A binder for this site on a bacterial RelE/StbE family mRNA interferase, the toxin of a type II toxin-antitoxin system, faced a mixed chemical surface. Helices rich in charged side chains lay beside strands bearing aromatic, aliphatic and polar groups. Covering such a surface means displacing water while finding new partners for the polar groups that become buried.

Target sequence: MFQLYTTPTFERKLKTFLKRHPELKEEVKKKLNFLITNPFSSQLRVHKLSGKLRNEWALWLTYEYRILFLIESNKIFLTNIGSHDEIY

Starting sequence of the 69-residue minibinder: NEEEKKILKKLIKFFSKKANKYNKKAAKALIKFYETGDEKYKKASQAYDAINKSYEKQFEIAEEKLKAL

Folding the sequences together gives this model.
């Protein structure tokens, strides 16, 4: 089981994101619960970000929205949330 | 007018890139703090986050100006 951490940026963006998209609150909770149990589950559609975003991973929240994170050992650091164009 | 919108769109992109850069720096420093226990990395992460917040603020201001046009 993984330990979940956040950055100050993720906390600020999550607050704004859920204010704009209150209907996605439960989906965010569901995806984060899946993430700590099995980050590479096919249900999450996790993929490693290539090139400039070294050691960064993305999961699909919806078709339009992503959550970005870093993995180190058994620790997951949530770094960003938003649309594809906003966060990459 | 269109020139003002063009300039603001460029500033928004610039501030967004800078904020993302320092967010990554803060996150990497925080990871090193958890790996080593050395408080210098926690302080470095806090310093990077302060820079990140400054660019986030400038991004927000530019976005609001663009919306008003």
């Amino acid at each position: 089981m993984f330990q979940l951490y956040t950055t100050p940026t993720f906390e600020r963006k999550l607050k704004t994101f859920l204010k704009r998209h209150p209907e996605l609150k439960e989906e965010v909770k569901k995806k984060l619960n899946f993430l700590i149990t099995n980050p590479f589950s096919s249900q999450l559609r996790v993929h490693k970000l290539s090139g400039k975003l070294r050691n960064e991973w993305a999961l699909w929240l919806t078709y339009e929205y992503r959550i970005l994170f870093l993995i180190e050992s058994n620790k997951i650091f949530l770094t960003n949330i938003g649309s594809h164009d906003e966060i990459y | 007018n269109e020139e003002e919108k063009k300039i603001l769109k460029k500033l928004i992109k610039f501030f967004s890139k800078k904020a993302n850069k320092y967010n990554k720096k803060a996150a990497k420093a925080l990871i090193k703090f958890y790996e080593t226990g050395d408080e210098k990395y926690k302080k470095a992460s806090q310093a990077y986050d302060a820079i990140n917040k400054s660019y986030e603020k400038q991004f927000e201001i530019a976005e609001e100006k663009l919306k008003a046009l």

All structures and outcomes described here were computed, and remain plausible predictions that no measurement has verified.

## Mutant 1

The p.Asn23His and p.Ala27Leu swaps together reduced predicted affinity relative to the starting design. Both lay in the binder's first helix. Neither design could be placed reliably on the target, so no contacts explained the loss.

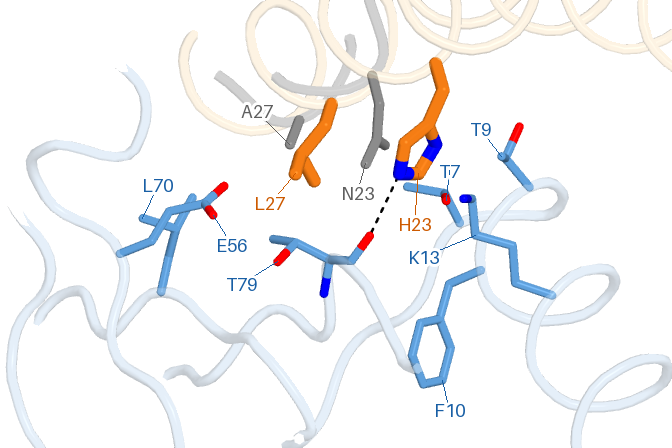
The p.Asn23His and p.Ala27Leu swaps (old side chains gray, new orange), with target residues including Thr9, Leu70 and Thr79 in blue. These views use one predicted model apiece and draw its polar contacts as dashes; the description keeps to bonds found in a majority of the models.

## Mutant 2

Pairing p.Asn23Leu with p.Tyr34Ile was predicted to give a worse binder than the starting design. With these first-helix swaps the binding geometry remained uncertain, and neither was kept.

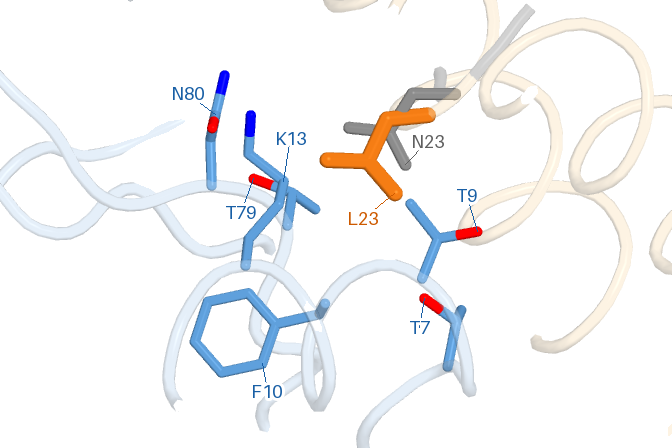
The p.Asn23Leu swap near target Thr7, Thr9 and Asn80.

## Mutant 3

After p.Asn52Ala, the binder was predicted to hold the target more tightly than the starting design. A defined pose emerged, with Ala52 on the second helix just grazing target Thr9. So slight a contact explained little, although alanine may have steadied the helix. The swap was carried forward.

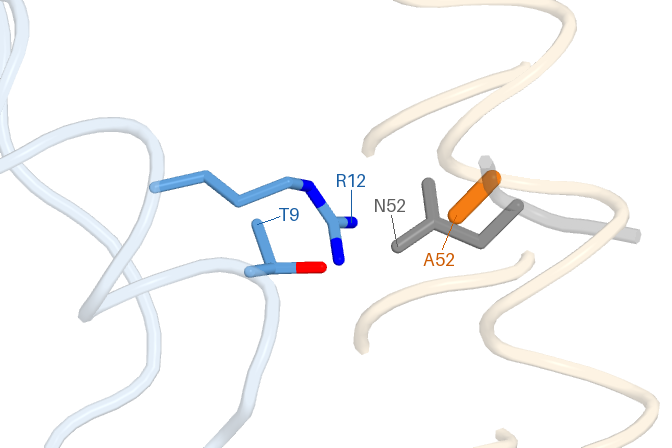
The p.Asn52Ala swap beside target Thr9 and Arg12.

## Mutant 4

The mutant carrying p.Lys28Arg and p.Ile31Val was modelled to engage the target far more strongly than the best design so far. On the first helix, Lys28 had lacked a stable partner, whereas Arg28 brushed target Leu53 and Arg54. Val31 retained isoleucine's packing against target Glu72 and Phe77 but lost Leu70. These modest changes left the gain largely unexplained, and neither swap could be credited alone. Both were retained.

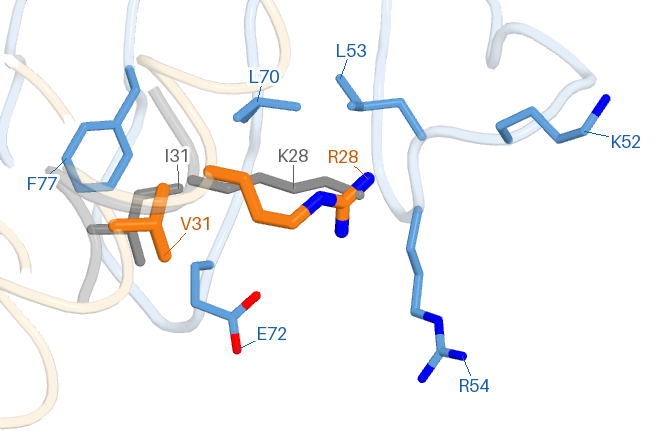
The p.Ile31Val and p.Lys28Arg swaps with target Leu53, Arg54, Glu72 and Phe77.

## Mutant 5

The p.Asn23Gln and p.Tyr34Met swaps sharply reduced predicted affinity. Binder Asn23 had hydrogen-bonded to target Thr9 and the Thr79 backbone, whereas the longer glutamine bonded to Asn80. Met34 still met target Tyr5 and Phe77, but without an aromatic ring. Either change could have been responsible.

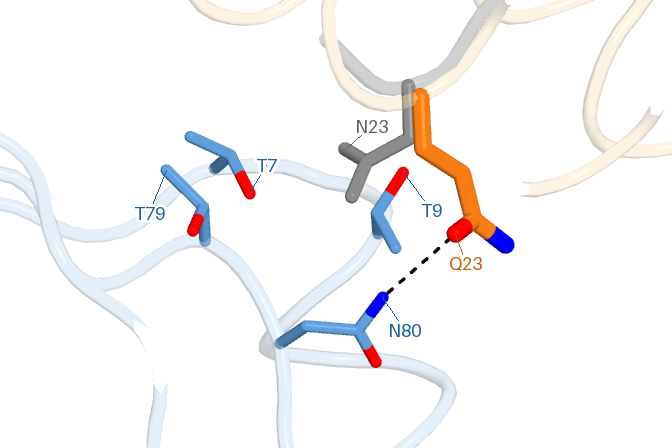
The p.Asn23Gln swap among target Thr9, Thr79 and Asn80.

## Mutant 6

The prediction for p.Asn20Asp was a much worse binder. On the first helix, Asn20 had hydrogen-bonded to target Asn80 and the backbone of Glu86 and Ile87. Aspartate exchanged these bonds for a salt bridge to target Lys13, and binder Ser16 lost its bond to target Glu86. The amide's hydrogen-bond donor, which a carboxylate lacks, was probably needed here.

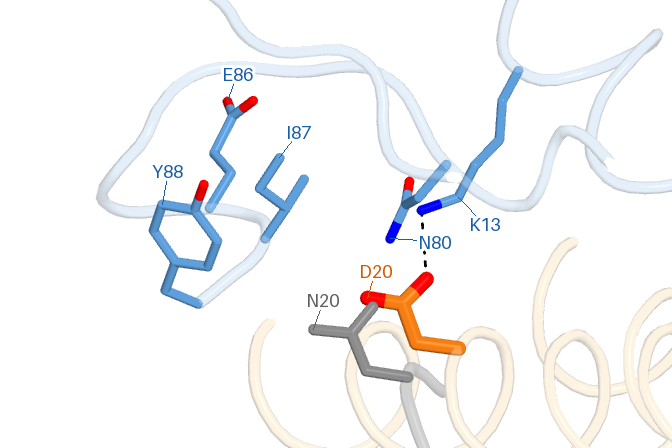
The p.Asn20Asp swap with target Lys13, Asn80, Glu86 and Ile87.

## Mutant 7

After p.Tyr34Phe and p.Asp49Met, the binder was expected to hold on far more loosely than the best design so far, and its placement became uncertain. Tyr34 had rested against target Tyr5 and Phe77, while Asp49, on the second helix, had hydrogen-bonded to target Thr9 and paired with Arg12. Methionine could not reproduce those polar interactions, though losing the tyrosine hydroxyl may also have mattered.

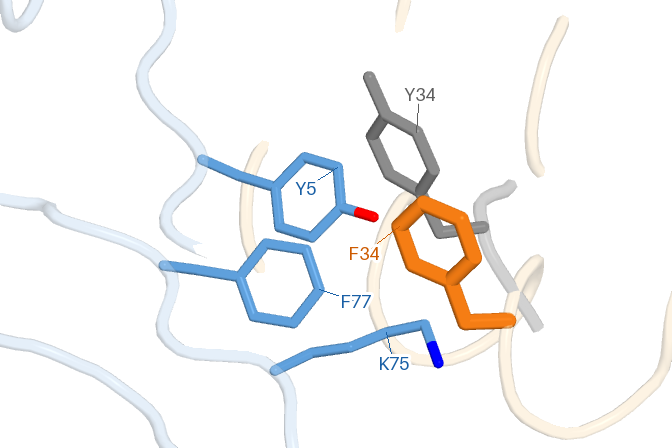
The p.Tyr34Phe swap beside target Tyr5, Lys75 and Phe77.

## Mutant 8

The p.Lys24Leu mutant was computed to engage the target about as strongly as the best design so far, and was not adopted. On the first helix, Lys24 had touched target Leu53 and formed a salt bridge with target Glu56. Leucine packed against both and against target Leu70, perhaps offsetting the lost charge pair.

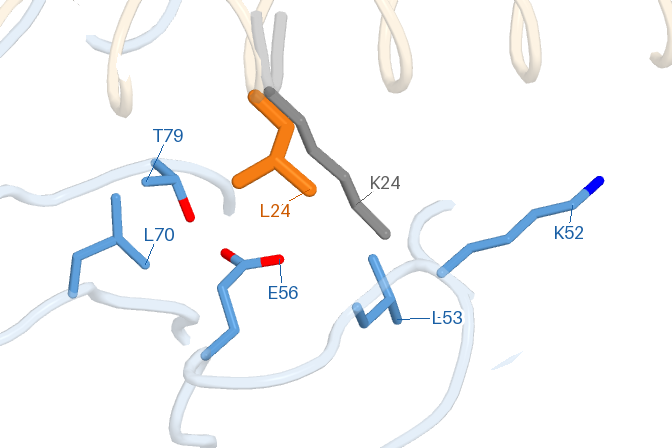
The p.Lys24Leu swap near target Leu53, Glu56 and Leu70.

## Mutant 9

Combining p.Lys24Leu with p.Lys53Asp enhanced predicted affinity, and both swaps were kept. Leu24 lay against target Glu56 and Leu70. On the second helix, Lys53 had sat against the similarly charged target Arg12, whereas Asp53 formed a salt bridge with it and touched Thr9. Binder Asp49 gained hydrogen bonds to target Thr7 and Thr9, although binder Asn23 released Thr9. Since leucine alone had been neutral, the charge reversal probably supplied the gain.

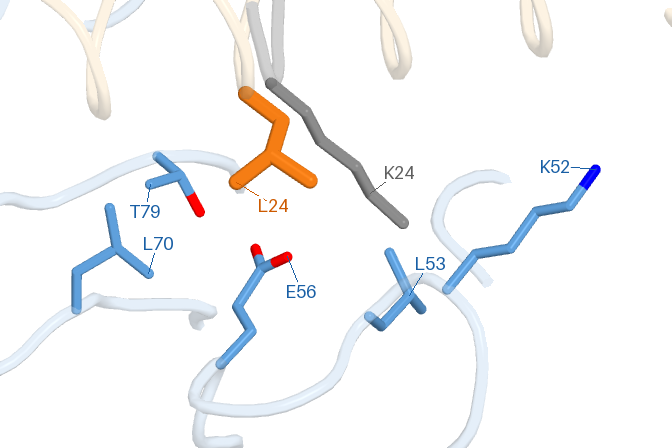
The p.Lys24Leu swap with target Glu56, Leu70 and Thr79.

## Mutant 10

Together, p.Tyr34Trp and p.Glu56Asp were predicted to make a much worse binder than the new best design. Tryptophan kept tyrosine's target partners, Tyr5, Lys75 and Phe77. On the binder's second helix, Asp56 preserved the salt bridge to target Lys13 and added one to Arg12, while binder Asp53 left target Thr9. The contacts offered no clear explanation.

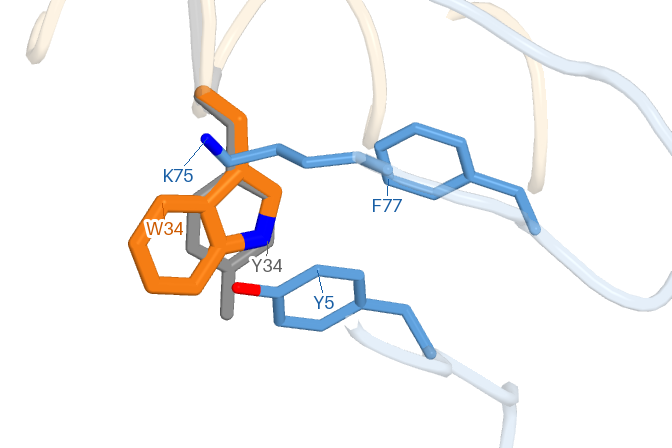
The p.Tyr34Trp swap against target Tyr5, Lys75 and Phe77.

## Mutant 11

After p.Ser16Leu and p.Glu60Asp, the modelled grip was looser than that of the best design so far. On the first helix, Leu16 replaced serine's hydrogen bond to the target Glu86 backbone with simple packing. On the second, Asp60 bridged to target Arg20 as well as Arg12, while binder Asp53 lost contact with target Thr9. This mutant alone could not separate the two effects.

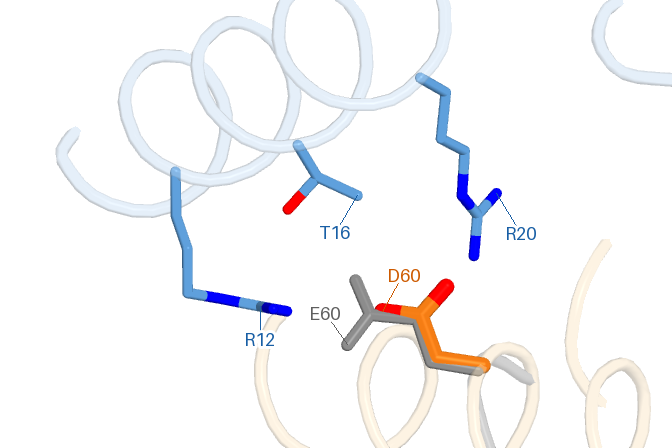
The p.Glu60Asp swap with target Arg12, Thr16 and Arg20.

## Mutant 12

The p.Asp49Asn mutant was predicted to engage the target far less strongly than the best design so far. Asparagine preserved the contacts with target Pro8 and Thr9 but lost the hydrogen bond to Thr7, and binder Asp53 no longer touched Thr9. A carboxylate probably suited the start of this target helix better, since hydroxyls and backbone amides there offer hydrogen-bond donors.

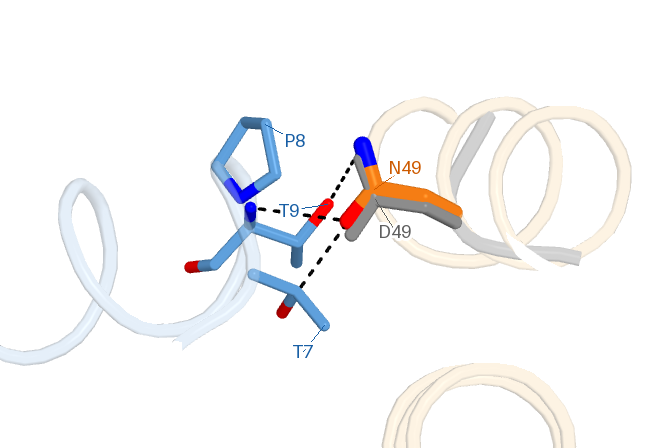
The p.Asp49Asn swap beside target Thr7, Pro8 and Thr9.

## Mutant 13

The p.Tyr34Trp and p.Ser54Lys swaps greatly reduced computed affinity. Trp34 again contacted target Tyr5, Lys75 and Phe77, and position 54, on the second helix, had no consistent target partner before or after. Suspicion fell on the tryptophan shared with mutant 10, although an indirect effect of lysine remained possible.

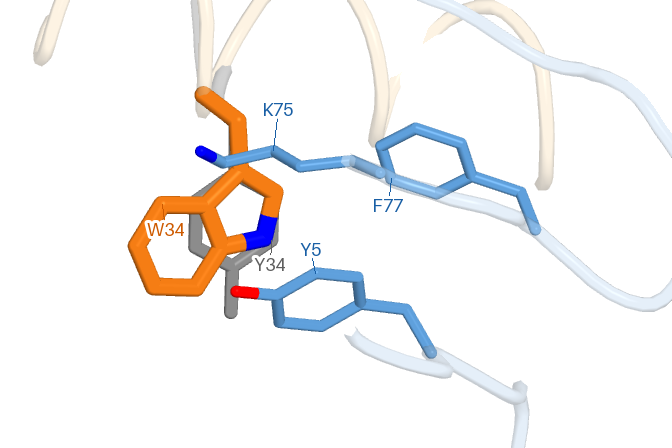
The p.Tyr34Trp swap near target Tyr5, Lys75 and Phe77.

## Mutant 14

With p.Val31Trp and p.Tyr34Phe, the prediction was a far worse binder. Trp31 still met target Glu72 and Phe77, and Phe34 kept tyrosine's partners. Binder Ala27 lost its packing against target Thr79, while binder Asn20 regained a bond to the target Ile87 backbone. The bulky indole may have shifted the first helix, but its effect could not be separated from that of the missing hydroxyl.

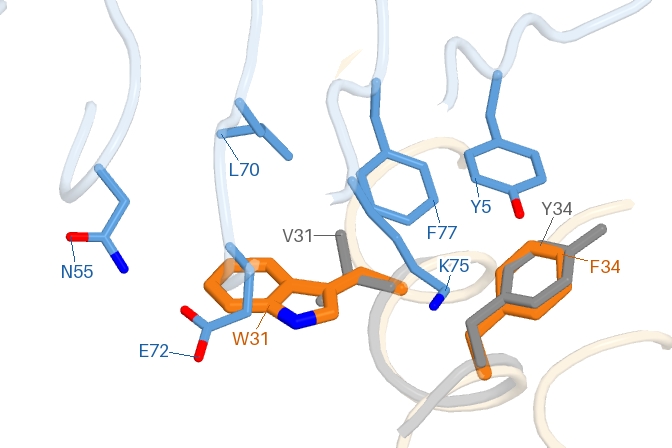
The p.Tyr34Phe and p.Val31Trp swaps with target Tyr5, Glu72, Lys75 and Phe77.

## Mutant 15

After p.Glu60Asp alone, the binder was expected to hold on more loosely than the best design so far. Asp60 again added target Arg20 to its pairing with Arg12, and binder Asp53 again left target Thr9. The shorter side chain may have pulled the helix out of its preferred position. This swap could account for mutant 11, leaving the effect of p.Ser16Leu unresolved.

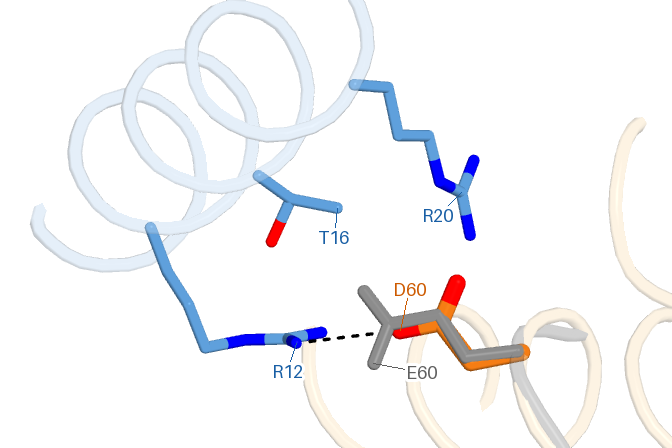
The p.Glu60Asp swap alongside target Arg12, Thr16 and Arg20.

## Mutant 16

The p.Lys57Leu mutant was modelled to engage the target about as strongly as the best design so far, and was not kept. Both side chains packed against target Arg12 from the second helix, and binder Leu24 gained contact with target Leu53. The charge at position 57 appeared dispensable.

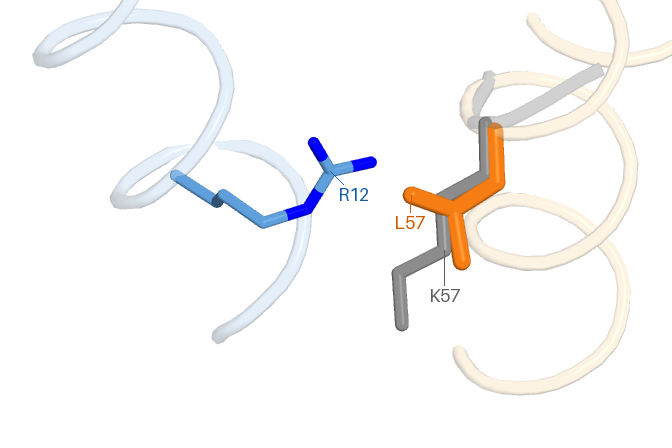
The p.Lys57Leu swap beside target Arg12.

## Mutant 17

On its own, p.Tyr34Trp markedly reduced predicted affinity, enough to account for mutants 10 and 13. Its target partners remained Tyr5, Lys75 and Phe77, so the contacts did not reveal why. The larger ring may have fitted them poorly, or tyrosine's hydroxyl may have been important.

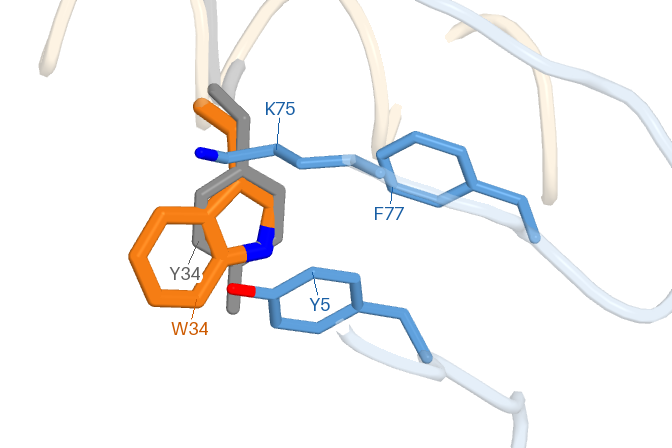
The p.Tyr34Trp swap among target Tyr5, Lys75 and Phe77.

## Mutant 18

Combining p.Leu24Lys and p.Glu56Asp gave what was predicted to be a much worse binder. The restored Lys24 lost target Leu70 and only grazed target Glu56, without recovering its earlier salt bridge. Binder Asp56 again paired with target Arg12 as well as Lys13, while binder Asp53 left target Thr9. Lost packing on either helix could have contributed.

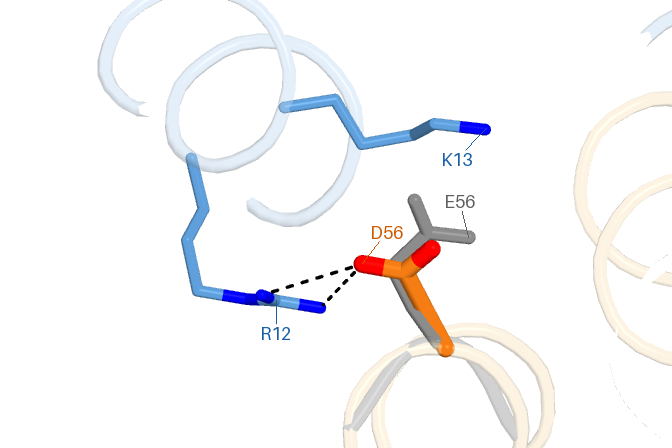
The binder's p.Glu56Asp swap with target Arg12 and Lys13.

## Mutant 19

After p.Leu24Arg and p.Tyr34Trp, the computed hold was far looser than that of the best design so far. Arg24 lay against target Leu53 and Glu56, giving up Leu70 without forming a salt bridge, and Trp34 kept tyrosine's partners. Because tryptophan alone had been so costly, arginine's effect could not be judged.

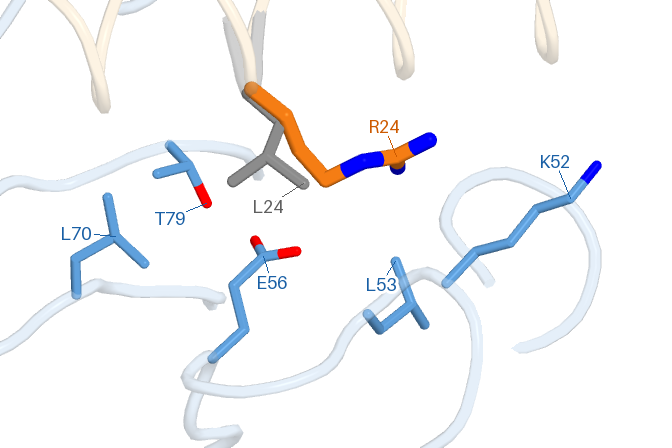
The p.Leu24Arg swap near target Leu53, Glu56 and Leu70.

## The resulting interface

Mutant 9 was the best design overall. It carried p.Lys24Leu, p.Lys28Arg, p.Ile31Val, p.Asn52Ala and p.Lys53Asp, with a confidently modelled interface and far better predicted binding than the starting design.

Final sequence: NEEEKKILKKLIKFFSKKANKYNLKAARALVKFYETGDEKYKKASQAYDAIADSYEKQFEIAEEKLKAL

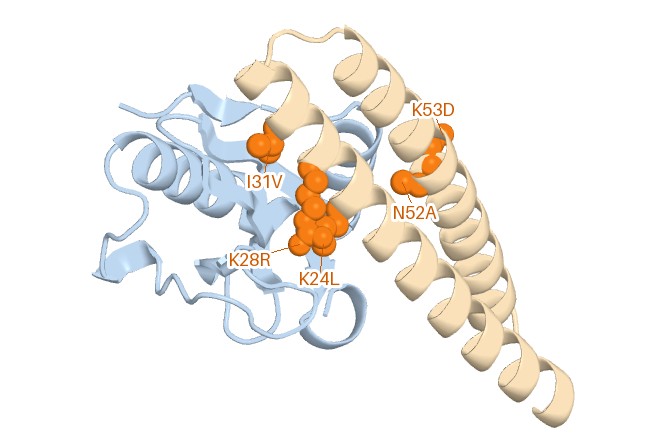
The final complex, with the target pale blue, the binder pale orange and side chains that differ from the start as orange spheres.

On the binder's first helix, the predictions favored moderately sized nonpolar residues (Leu24, Ala27, Leu30 and Val31) over the target strands bearing Leu70, Phe77 and Thr79, with Tyr34 against target Tyr5, Lys75 and Phe77. Hydrogen bonds flanked this patch, from binder Ser16 and Asn20 to the target Glu86 backbone and from binder Arg28 to the target Arg54 backbone. On the second helix they favored carboxylates: Asp49 at target Thr7 and Thr9, Asp53 and Glu60 at target Arg12, and Glu56 at target Lys13.

The predictions argued most directly against an acid at binder position 20, an amide at 49, tryptophan at 34 and a shortened acid at 60. Every mutant that replaced binder Asn23 or Tyr34 also fared worse, though usually alongside another swap. An added salt bridge was no guarantee of improvement, and the favored designs supplied complementary charge while preserving the hydrogen-bonding side chains at binder positions 20 and 49.